# Shaping a minibinder against ribosomal protein uL23

The surface our binder covered combined a helix, stretches of strand and neighboring loops, with exposed hydrophobic side chains lying among charged ones. It belonged to the large ribosomal subunit protein uL23 from the Patescibacteria group.

The target sequence: MKPHVSEKAAYLADRGVYVFDVPLHANKVEIRKAVEALYKVNVTNVRTERGIGKIVRRGRVAGKRSDWKKALVEVQKGQSINLVEGV

We began with this helical minibinder of 90 residues: DEEIFREFAREARRIERRFSDDSDAIIESLRAYARRKFRRRGAIDEAQFEKLFALVRAAGPDLDPSALVTLVSILGTTYLRRFLRRRRHQ

Predicted starting complex, target first:
Amino acid sequence: MKPHVSEKAAYLADRGVYVFDVPLHANKVEIRKAVEALYKVNVTNVRTERGIGKIVRRGRVAGKRSDWKKALVEVQKGQSINLVEGV
Amino acid sequence: DEEIFREFAREARRIERRFSDDSDAIIESLRAYARRKFRRRGAIDEAQFEKLFALVRAAGPDLDPSALVTLVSILGTTYLRRFLRRRRHQ
């Protein structure tokens, strides 16, 4: 189990790294701009991970689970994002 | 769940195309959609929801439409996860 708010999230936040779910089409520039505008921090680096959703077929429901993208966002030393209290 | 985020992404793109460069219209349309979806699932705290969209309104005018949609998606995902976690612990 990997809860985003508990131990793993706290470990990454302690290093100034925050994980966000982002749209598949979002690029690193858009992600940086969004995070900086939202949290008023300076972003020093953005990394992204893309996962391919599993194909699930159940009768008439032909569905691929959504592909997903996560962004690992590093912020300037001395700054932080509080994902637990606020938005 | 994943379906909520996928539906939101589709609607956000539709709203972006409809209103083009009118960021106020985009923001208000996204707000109305998100409020409806979260309310139907019992996943809305009205005060927290309005606080979230006050942040969107403050940031939105400086962002192009793609970055704006990304910002709203981040907020929506963060809010929903926090809300669901809180309910599971109560």
């Amino acid at each position: 189990m990997k809860p985003h708010v508990s131990e793993k999230a706290a470990y990454l936040a302690d290093r100034g790294v925050y994980v966000f779910d982002v749209p598949l089409h979002a690029n690193k520039v858009e992600i940086r701009k969004a995070v900086e505008a939202l949290y008023k921090v300076n972003v020093t680096n953005v990394r992204t991970e893309r996962g391919i959703g599993k194909i699930v077929r159940r009768g008439r429901v032909a569905g691929k689970r959504s592909d997903w993208k996560k962004a690992l966002v590093e912020v300037q030393k001395g700054q932080s994002i509080n994902l637990v209290e606020g938005v | 769940d994943e379906e909520i985020f996928r539906e939101f992404a589709r609607e956000a793109r539709r709203i972006e195309r409809r209103f083009s460069d009118d960021s106020d219209a985009i923001i208000e349309s996204l707000r109305a959609y998100a409020r409806r979806k979260f309310r139907r699932r019992g996943a809305i705290d009205e005060a927290q929801f309005e606080k979230l969209f006050a942040l969107v309104r403050a940031a939105g005018p400086d962002l192009d439409p793609s970055a704006l949609v990304t910002l709203v998606s981040i907020l929506g995902t963060t809010y929903l996860r926090r809300f669901l976690r809180r309910r599971r612990h109560q």

Every structure and binding effect here, however plausible, was computed rather than measured. A script chose the mutations, and each design was compared with the parent sequence, meaning the best one up to that point. Residues belong to the binder unless identified as the target's.

## Design 1: Leu52Glu/Leu71Lys/Ile74Tyr/Leu75Ile

We started with four hydrophobic residues. In helix 3, Leu52 touched target Val87. In helix 4, Leu71 met target Ala34 and Leu38, Ile74 met target Phe20 and Val22, and Leu75 met target Leu38.

The combination was predicted to be highly unfavorable for binding. No reliable complex emerged. Placing two charges against nonpolar surface was a plausible cause, though no single mutation could be blamed.

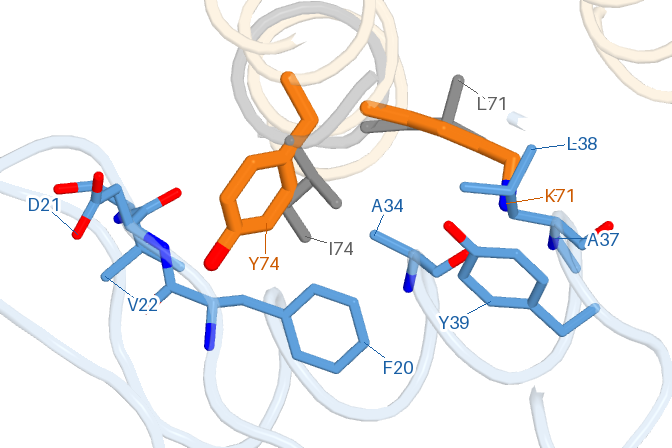
Ile74Tyr and Leu71Lys overlaid on the parent pose, with old side chains gray, new ones orange and target residues, including Phe20, Val22, Ala34 and Leu38, blue. Here and below, any dashes link polar atoms that lie close in one sampled model; the discussion ignores those that don't recur across predictions.

## Design 2: Glu2Asp/Ala67Arg

Glu2, in helix 1, grazed target Arg65 and Ser66, while Ala67, in helix 4, rested against target Lys33.

Predicted binding by this variant trailed far behind that of the parent sequence, and its placement was uncertain. Arginine may have been too long for the site, or repelled by the target's lysine, but it was not tested alone.

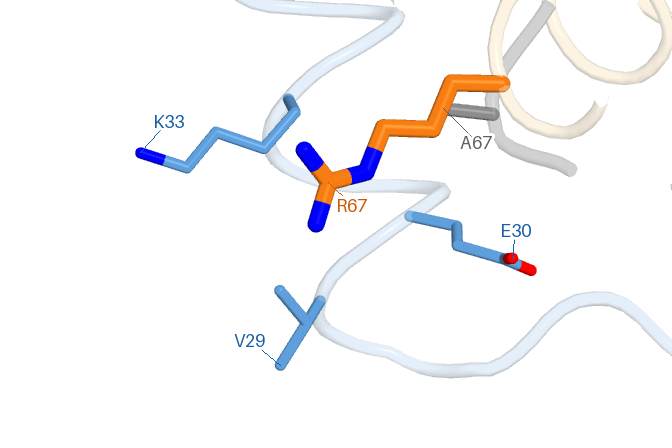
Ala67Arg with target Val29, Glu30 and Lys33.

## Design 3: Gln48Tyr/Leu55Phe/Leu63Tyr/Leu75Ala

Gln48, in helix 3, had no consistent partner. Leu55 bridged target Leu38 and Val87, loop residue Leu63 lay against target Lys33 and Ala37, and Leu75 also touched target Leu38.

Under these mutations, the computed affinity moved downward. No dependable pose was found. Aromatic rings might have fitted poorly where leucines had been, and alanine could have left a gap.

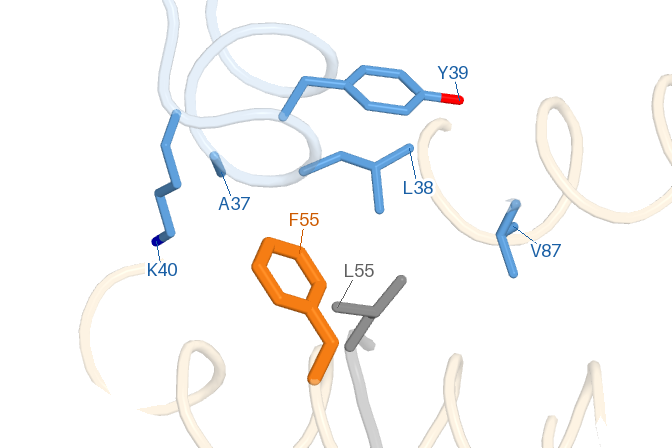
Leu55Phe overlaid on the parent pose, near target Ala37, Leu38 and Val87.

## Design 4: Glu2Gln/Leu55Tyr/Thr70Leu/Thr77Lys

Glu2 sat at the fringe, and Leu55 spanned target Leu38 and Val87. In helix 4, Thr70 nestled among target Pro23, Ile31 and Ala34, and Thr77 touched target Asp21.

The binder carrying this set greatly underperformed the parent sequence in predicted binding. Its contacts could not be assigned with confidence. Three interface side chains had grown at once, so crowding was one possibility.

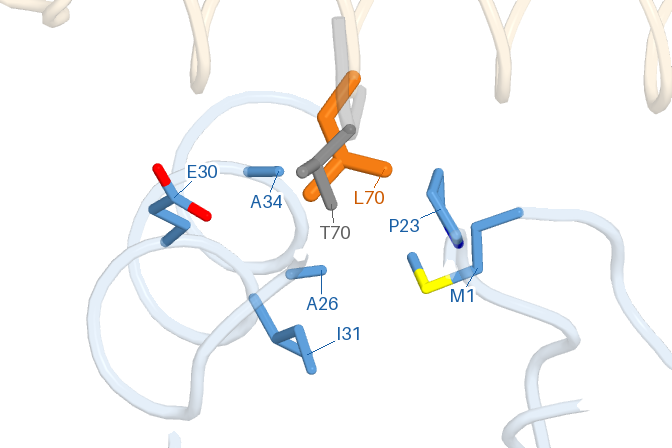
Thr70Leu among target Pro23, Glu30, Ile31 and Ala34.

## Design 5: Leu71Ile

Here we had a single mutation, at the leucine lying against target Ala34 and Leu38.

Set against the parent sequence, the variant was modelled as a much weaker binder, with no trustworthy pose. Isoleucine keeps leucine's size and hydrophobicity but branches closer to the backbone. That might have disturbed the fit in this sequence, although the contacts offered no explanation.

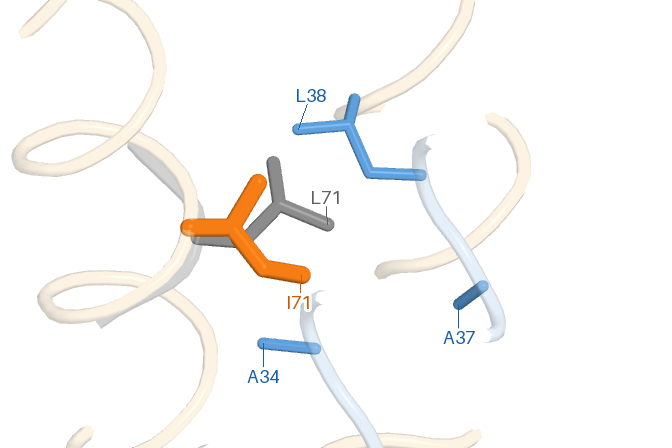
Leu71Ile beside target Ala34, Ala37 and Leu38.

## Design 6: Arg13Phe/Thr70Asp

Arg13, in helix 1, only brushed target His25, whereas Thr70 was surrounded by target Pro23, Ile31 and Ala34.

The pair was predicted to be strongly unfavorable for binding, and the binder found no settled position. Burying aspartate among nonpolar groups costs it its water, which may have mattered, but the phenylalanine could also have contributed.

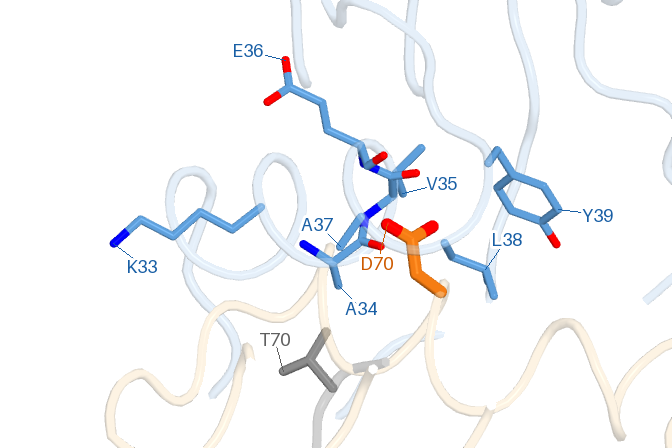
Thr70Asp overlaid on the parent pose, with target Lys33, Ala34, Ala37 and Leu38.

## Design 7: Ile74Gln

Ile74 reached from helix 4 to target Phe20 and Val22.

Computed binding by the Ile74Gln variant fell well short of that of the parent sequence. The complex could no longer be placed reliably. This mutation stood alone, and the likely inference was that a polar amide made a poor substitute for hydrocarbon on this patch.

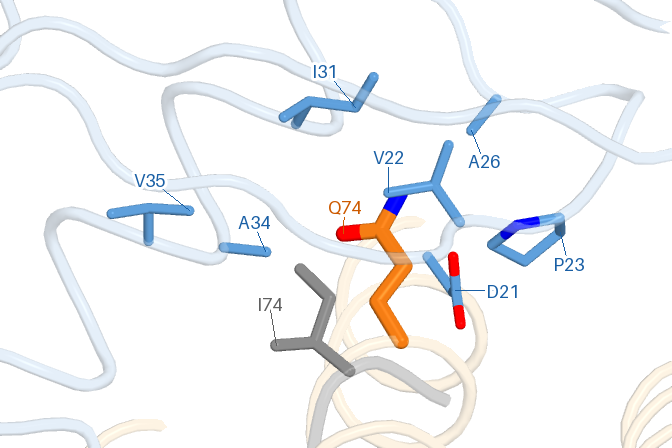
Ile74Gln overlaid on the parent pose, with target Val22, Pro23, Ile31 and Ala34.

## Design 8: Ser73Ile

One residue earlier, the small, polar Ser73 touched target Pro23.

Under Ser73Ile, the predicted affinity moved upward. Isoleucine kept the proline contact, and Thr77 gained a hydrogen bond to the backbone of target Asp21. A larger nonpolar side chain probably covered the proline ring better. This design became the parent sequence.

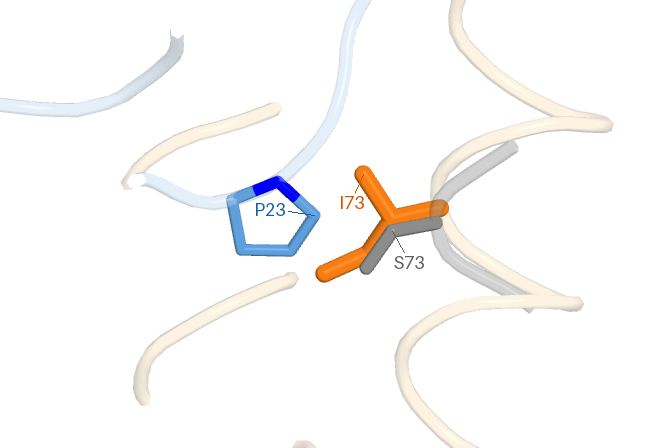
Ser73Ile against target Pro23.

## Design 9: Ser66Asp/Ala67Met/Thr70Ala/Arg88Lys

All four sites lay in helix 4. Ser66 hydrogen-bonded to target Glu30, Ala67 touched target Glu30 and Lys33, and Thr70 met target Ile31 and Ala34. Arg88 had no regular contact.

With these mutations, the binder was predicted to perform far below the parent sequence. No credible arrangement was obtained. Aspartate would have put a second acid where a hydroxyl had partnered the target's glutamate, one possible cause among several.

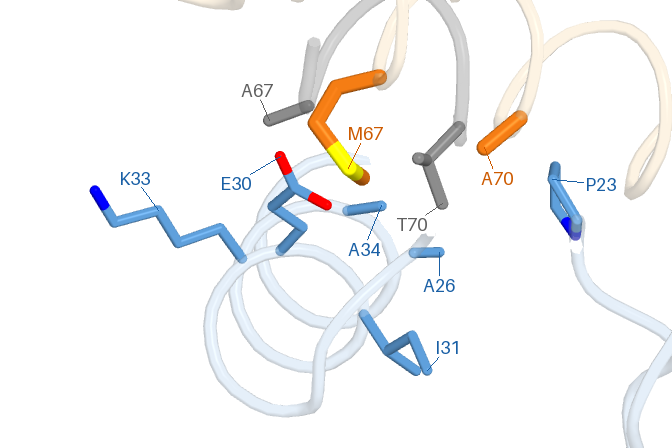
Ala67Met and Thr70Ala near target Glu30, Ile31, Lys33 and Ala34.

## Design 10: Asp1Ser/Phe5Ile/Arg13Glu/Tyr79His

Asp1 at the amino terminus, Phe5 in helix 1 and Tyr79 in helix 4 made no lasting contact with the target. Arg13 skimmed target His25.

Compared with the parent sequence, this variant was a much stronger binder in the prediction. The pose shifted. Ile5 now touched target Asp21, while Glu13 lay along target Pro23, Leu24 and His25 and hydrogen-bonded to the Leu24 backbone. Ser1 and His79 stayed unengaged.

Elsewhere, Arg6 traded a salt bridge with target Asp67 for contact with target Trp68. Thr70 reached target Pro23 and Ile73 reached target Val22, though Thr77 lost its backbone hydrogen bond. Closer engagement of helix 1 plausibly explained the gain, with glutamate able to accept a backbone hydrogen bond that arginine's side chain could not. No mutation was isolated, and all four were carried forward.

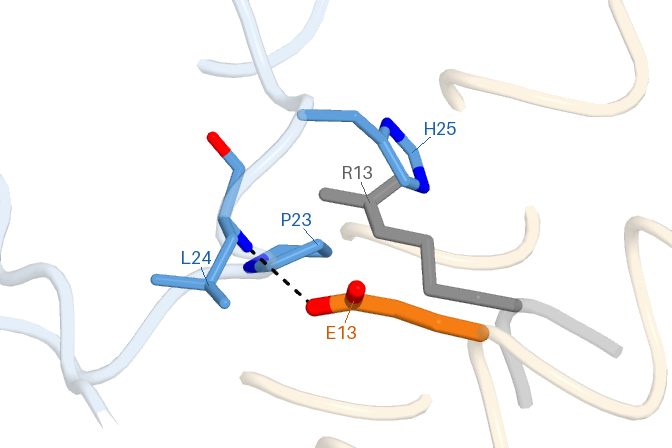
Arg13Glu with target Pro23, Leu24 and His25, the old binder overlaid on the new pose.

## Design 11: Arg41Leu/His89Gln

Arg41, in helix 2, had no stable partner on the target, and His89, at the end of helix 4, grazed target His4.

These mutations were computed to be favorable for binding. Leu41 remained unengaged, and Gln89 only brushed target Pro3 and His4, so the contacts did not account for the gain. Both entered the parent sequence.

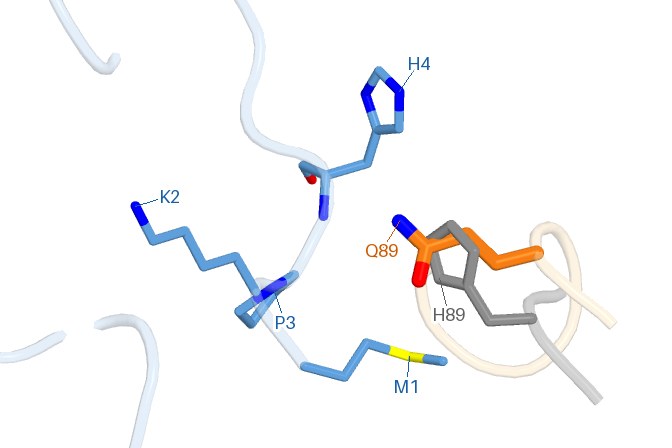
His89Gln near target Pro3 and His4.

## Design 12: Lys51His/Leu52Phe/Ile74Phe/Arg85Ile

Lys51 and Arg85 made no persistent target contact. Leu52 touched target Val87, and Ile74 by now met target Phe20, Val22 and Leu38.

Modelled binding by this variant lagged far behind that of the parent sequence, and its pose was unresolved. Tyrosine, glutamine and now phenylalanine at position 74 had all accompanied losses. That suggested shape mattered along with hydrophobicity, although neither ring was tested alone.

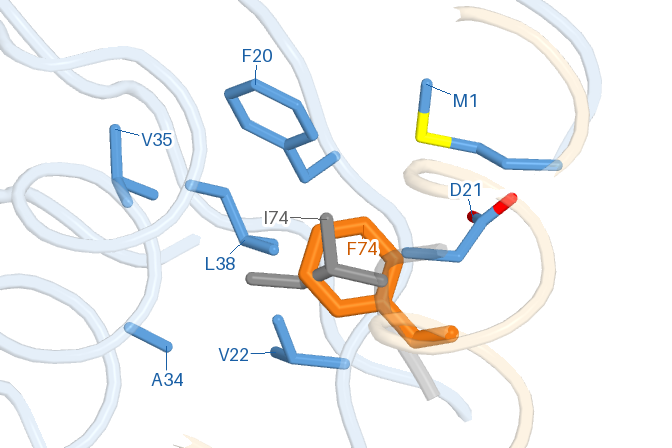
Ile74Phe among target Phe20, Val22, Ala34 and Leu38.

## Design 13: Glu3Ile/Ala67Pro/Leu75Tyr/Arg85Met

Glu3, in helix 1, hydrogen-bonded to the side chain and backbone of target Ser66. Ala67 touched target Lys33, Leu75 touched target Leu38, and Arg85 had no fixed partner.

Under this combination, the expected affinity dropped sharply. The binder shifted, and none of the new residues held a consistent contact. Ile5, Glu13 and Leu52 also lost contact with target Asp21, Leu24 and Val87, respectively. Isoleucine could not replace glutamate's hydrogen bonds, and proline may have distorted helix 4.

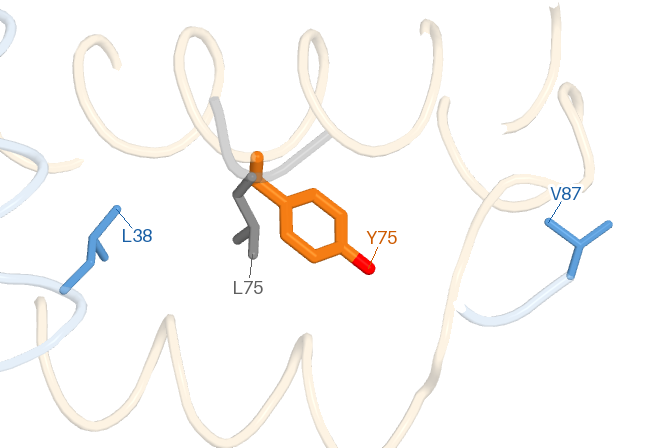
Leu75Tyr with target Leu38 and Val87.

## Design 14: Ala67Val

This mutation enlarged the alanine facing target Lys33 by two methyl groups.

The binder carrying it roughly matched the parent sequence in predicted binding. Valine touched target Glu30, Lys33 and Ala34, but Leu52 lost target Val87, and target Lys33 lost both its contact with Leu63 and its salt bridge with Asp64. Gains and losses apparently balanced, and alanine was retained.

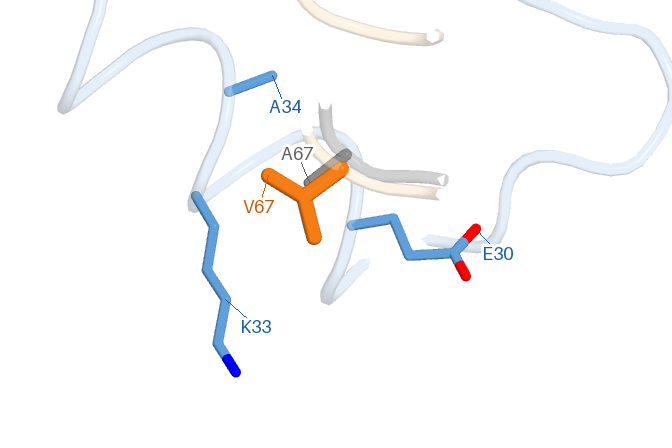
Ala67Val against target Glu30, Lys33 and Ala34.

## Design 15: Ala67Val/Leu71Ile

These sites sat one helical turn apart, Ala67 against target Lys33 and Leu71 against target Ala34 and Leu38.

Set against the parent sequence, the variant was predicted to be an about equivalent binder. Val67 again touched three residues, and Ile71 kept leucine's partners. Ala59 gained target Ala37 and Ile74 gained target Tyr39, while Ile5 and Leu63 lost contacts. Leu71Ile had been costly in design 5, so its effect seemed to depend on context, whether Val67 or the mutations adopted since. The parent sequence stayed unchanged.

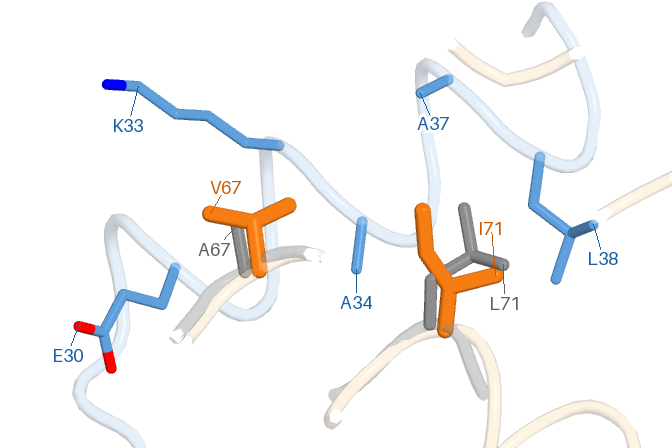
Ala67Val and Leu71Ile with target Glu30, Lys33, Ala34 and Leu38.

## Design 16: Thr78Glu

Thr78, in helix 4, lay just within reach of target Phe20, Tyr39 and Leu83.

Thr78Glu was computed to be essentially neutral for binding. The longer glutamate settled against target Phe20, but Ile5 lost target Asp21, and Thr77 and Arg82 lost hydrogen bonds to target Asp21 and Asn82, respectively. This looked like another even trade, and it was not adopted.

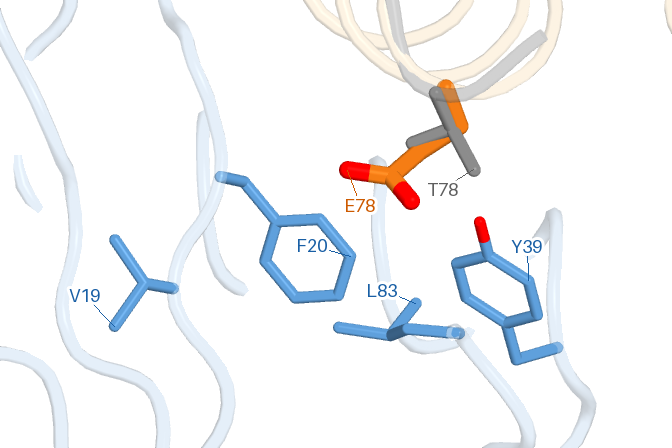
Thr78Glu near target Phe20, Tyr39 and Leu83.

## Design 17: Leu71Asn

We returned to Leu71, still lying against target Ala34 and Leu38.

Predicted binding by the Leu71Asn variant fell far below that of the parent sequence, with no convincing pose. The polar amide presumably lacked partners on this nonpolar surface. That agreed with the loss accompanying lysine here, while isoleucine's mixed results suggested that hydrophobicity alone was not always enough.

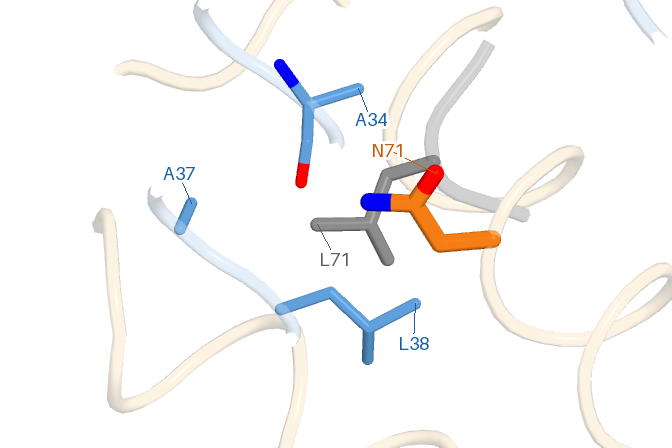
Leu71Asn overlaid on the parent pose, beside target Ala34, Ala37 and Leu38.

## What the target wanted

The best sequence overall was design 11: SEEIIREFAREAERIERRFSDDSDAIIESLRAYARRKFRRLGAIDEAQFEKLFALVRAAGPDLDPSALVTLVIILGTTHLRRFLRRRRQQ

It carried Ser73Ile, Asp1Ser/Phe5Ile/Arg13Glu/Tyr79His and Arg41Leu/His89Gln. Its predicted binding far exceeded that of the starting design, and its interface was modelled with confidence.

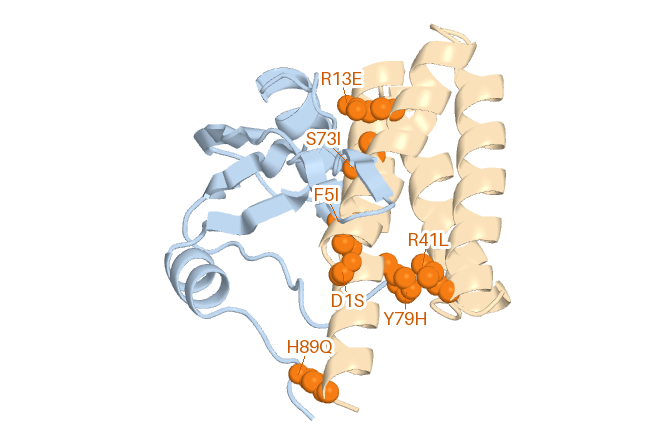
The final complex, with the target pale blue, the binder pale orange and side chains that differ from the start as orange spheres.

The predictions favored an aliphatic core on helix 4: Leu71 against target Ala34 and Leu38, Ile73 against target Val22 and Pro23, and Ile74 against target Phe20, Val22 and Leu38. Single mutations supported nonpolar side chains at all three. Leucines at 52, 55, 63 and 75 extended that surface, and Thr70 fitted among target Pro23, Ile31 and Ala34, though these were changed only in groups. Position 67 accommodated a small residue, alanine or valine.

Around the core, the favored design offered complementary polar groups. Ser66 hydrogen-bonded to target Glu30, Asp64 paired with target Lys33, Thr77 and Arg81 engaged target Asp21, and Arg82 bound the backbone of the target's carboxy-terminal tail. Helix 1 added Glu3 at target Ser66, Arg10 at the backbone of target Asp67, and Glu13 at the backbone of target Leu24.

Above all, the predictions argued against polar side chains at 71 and 74. More tentatively, they disfavored aromatic rings in place of the core's leucines or Ile74, long residues or proline at 67, and replacing Thr70.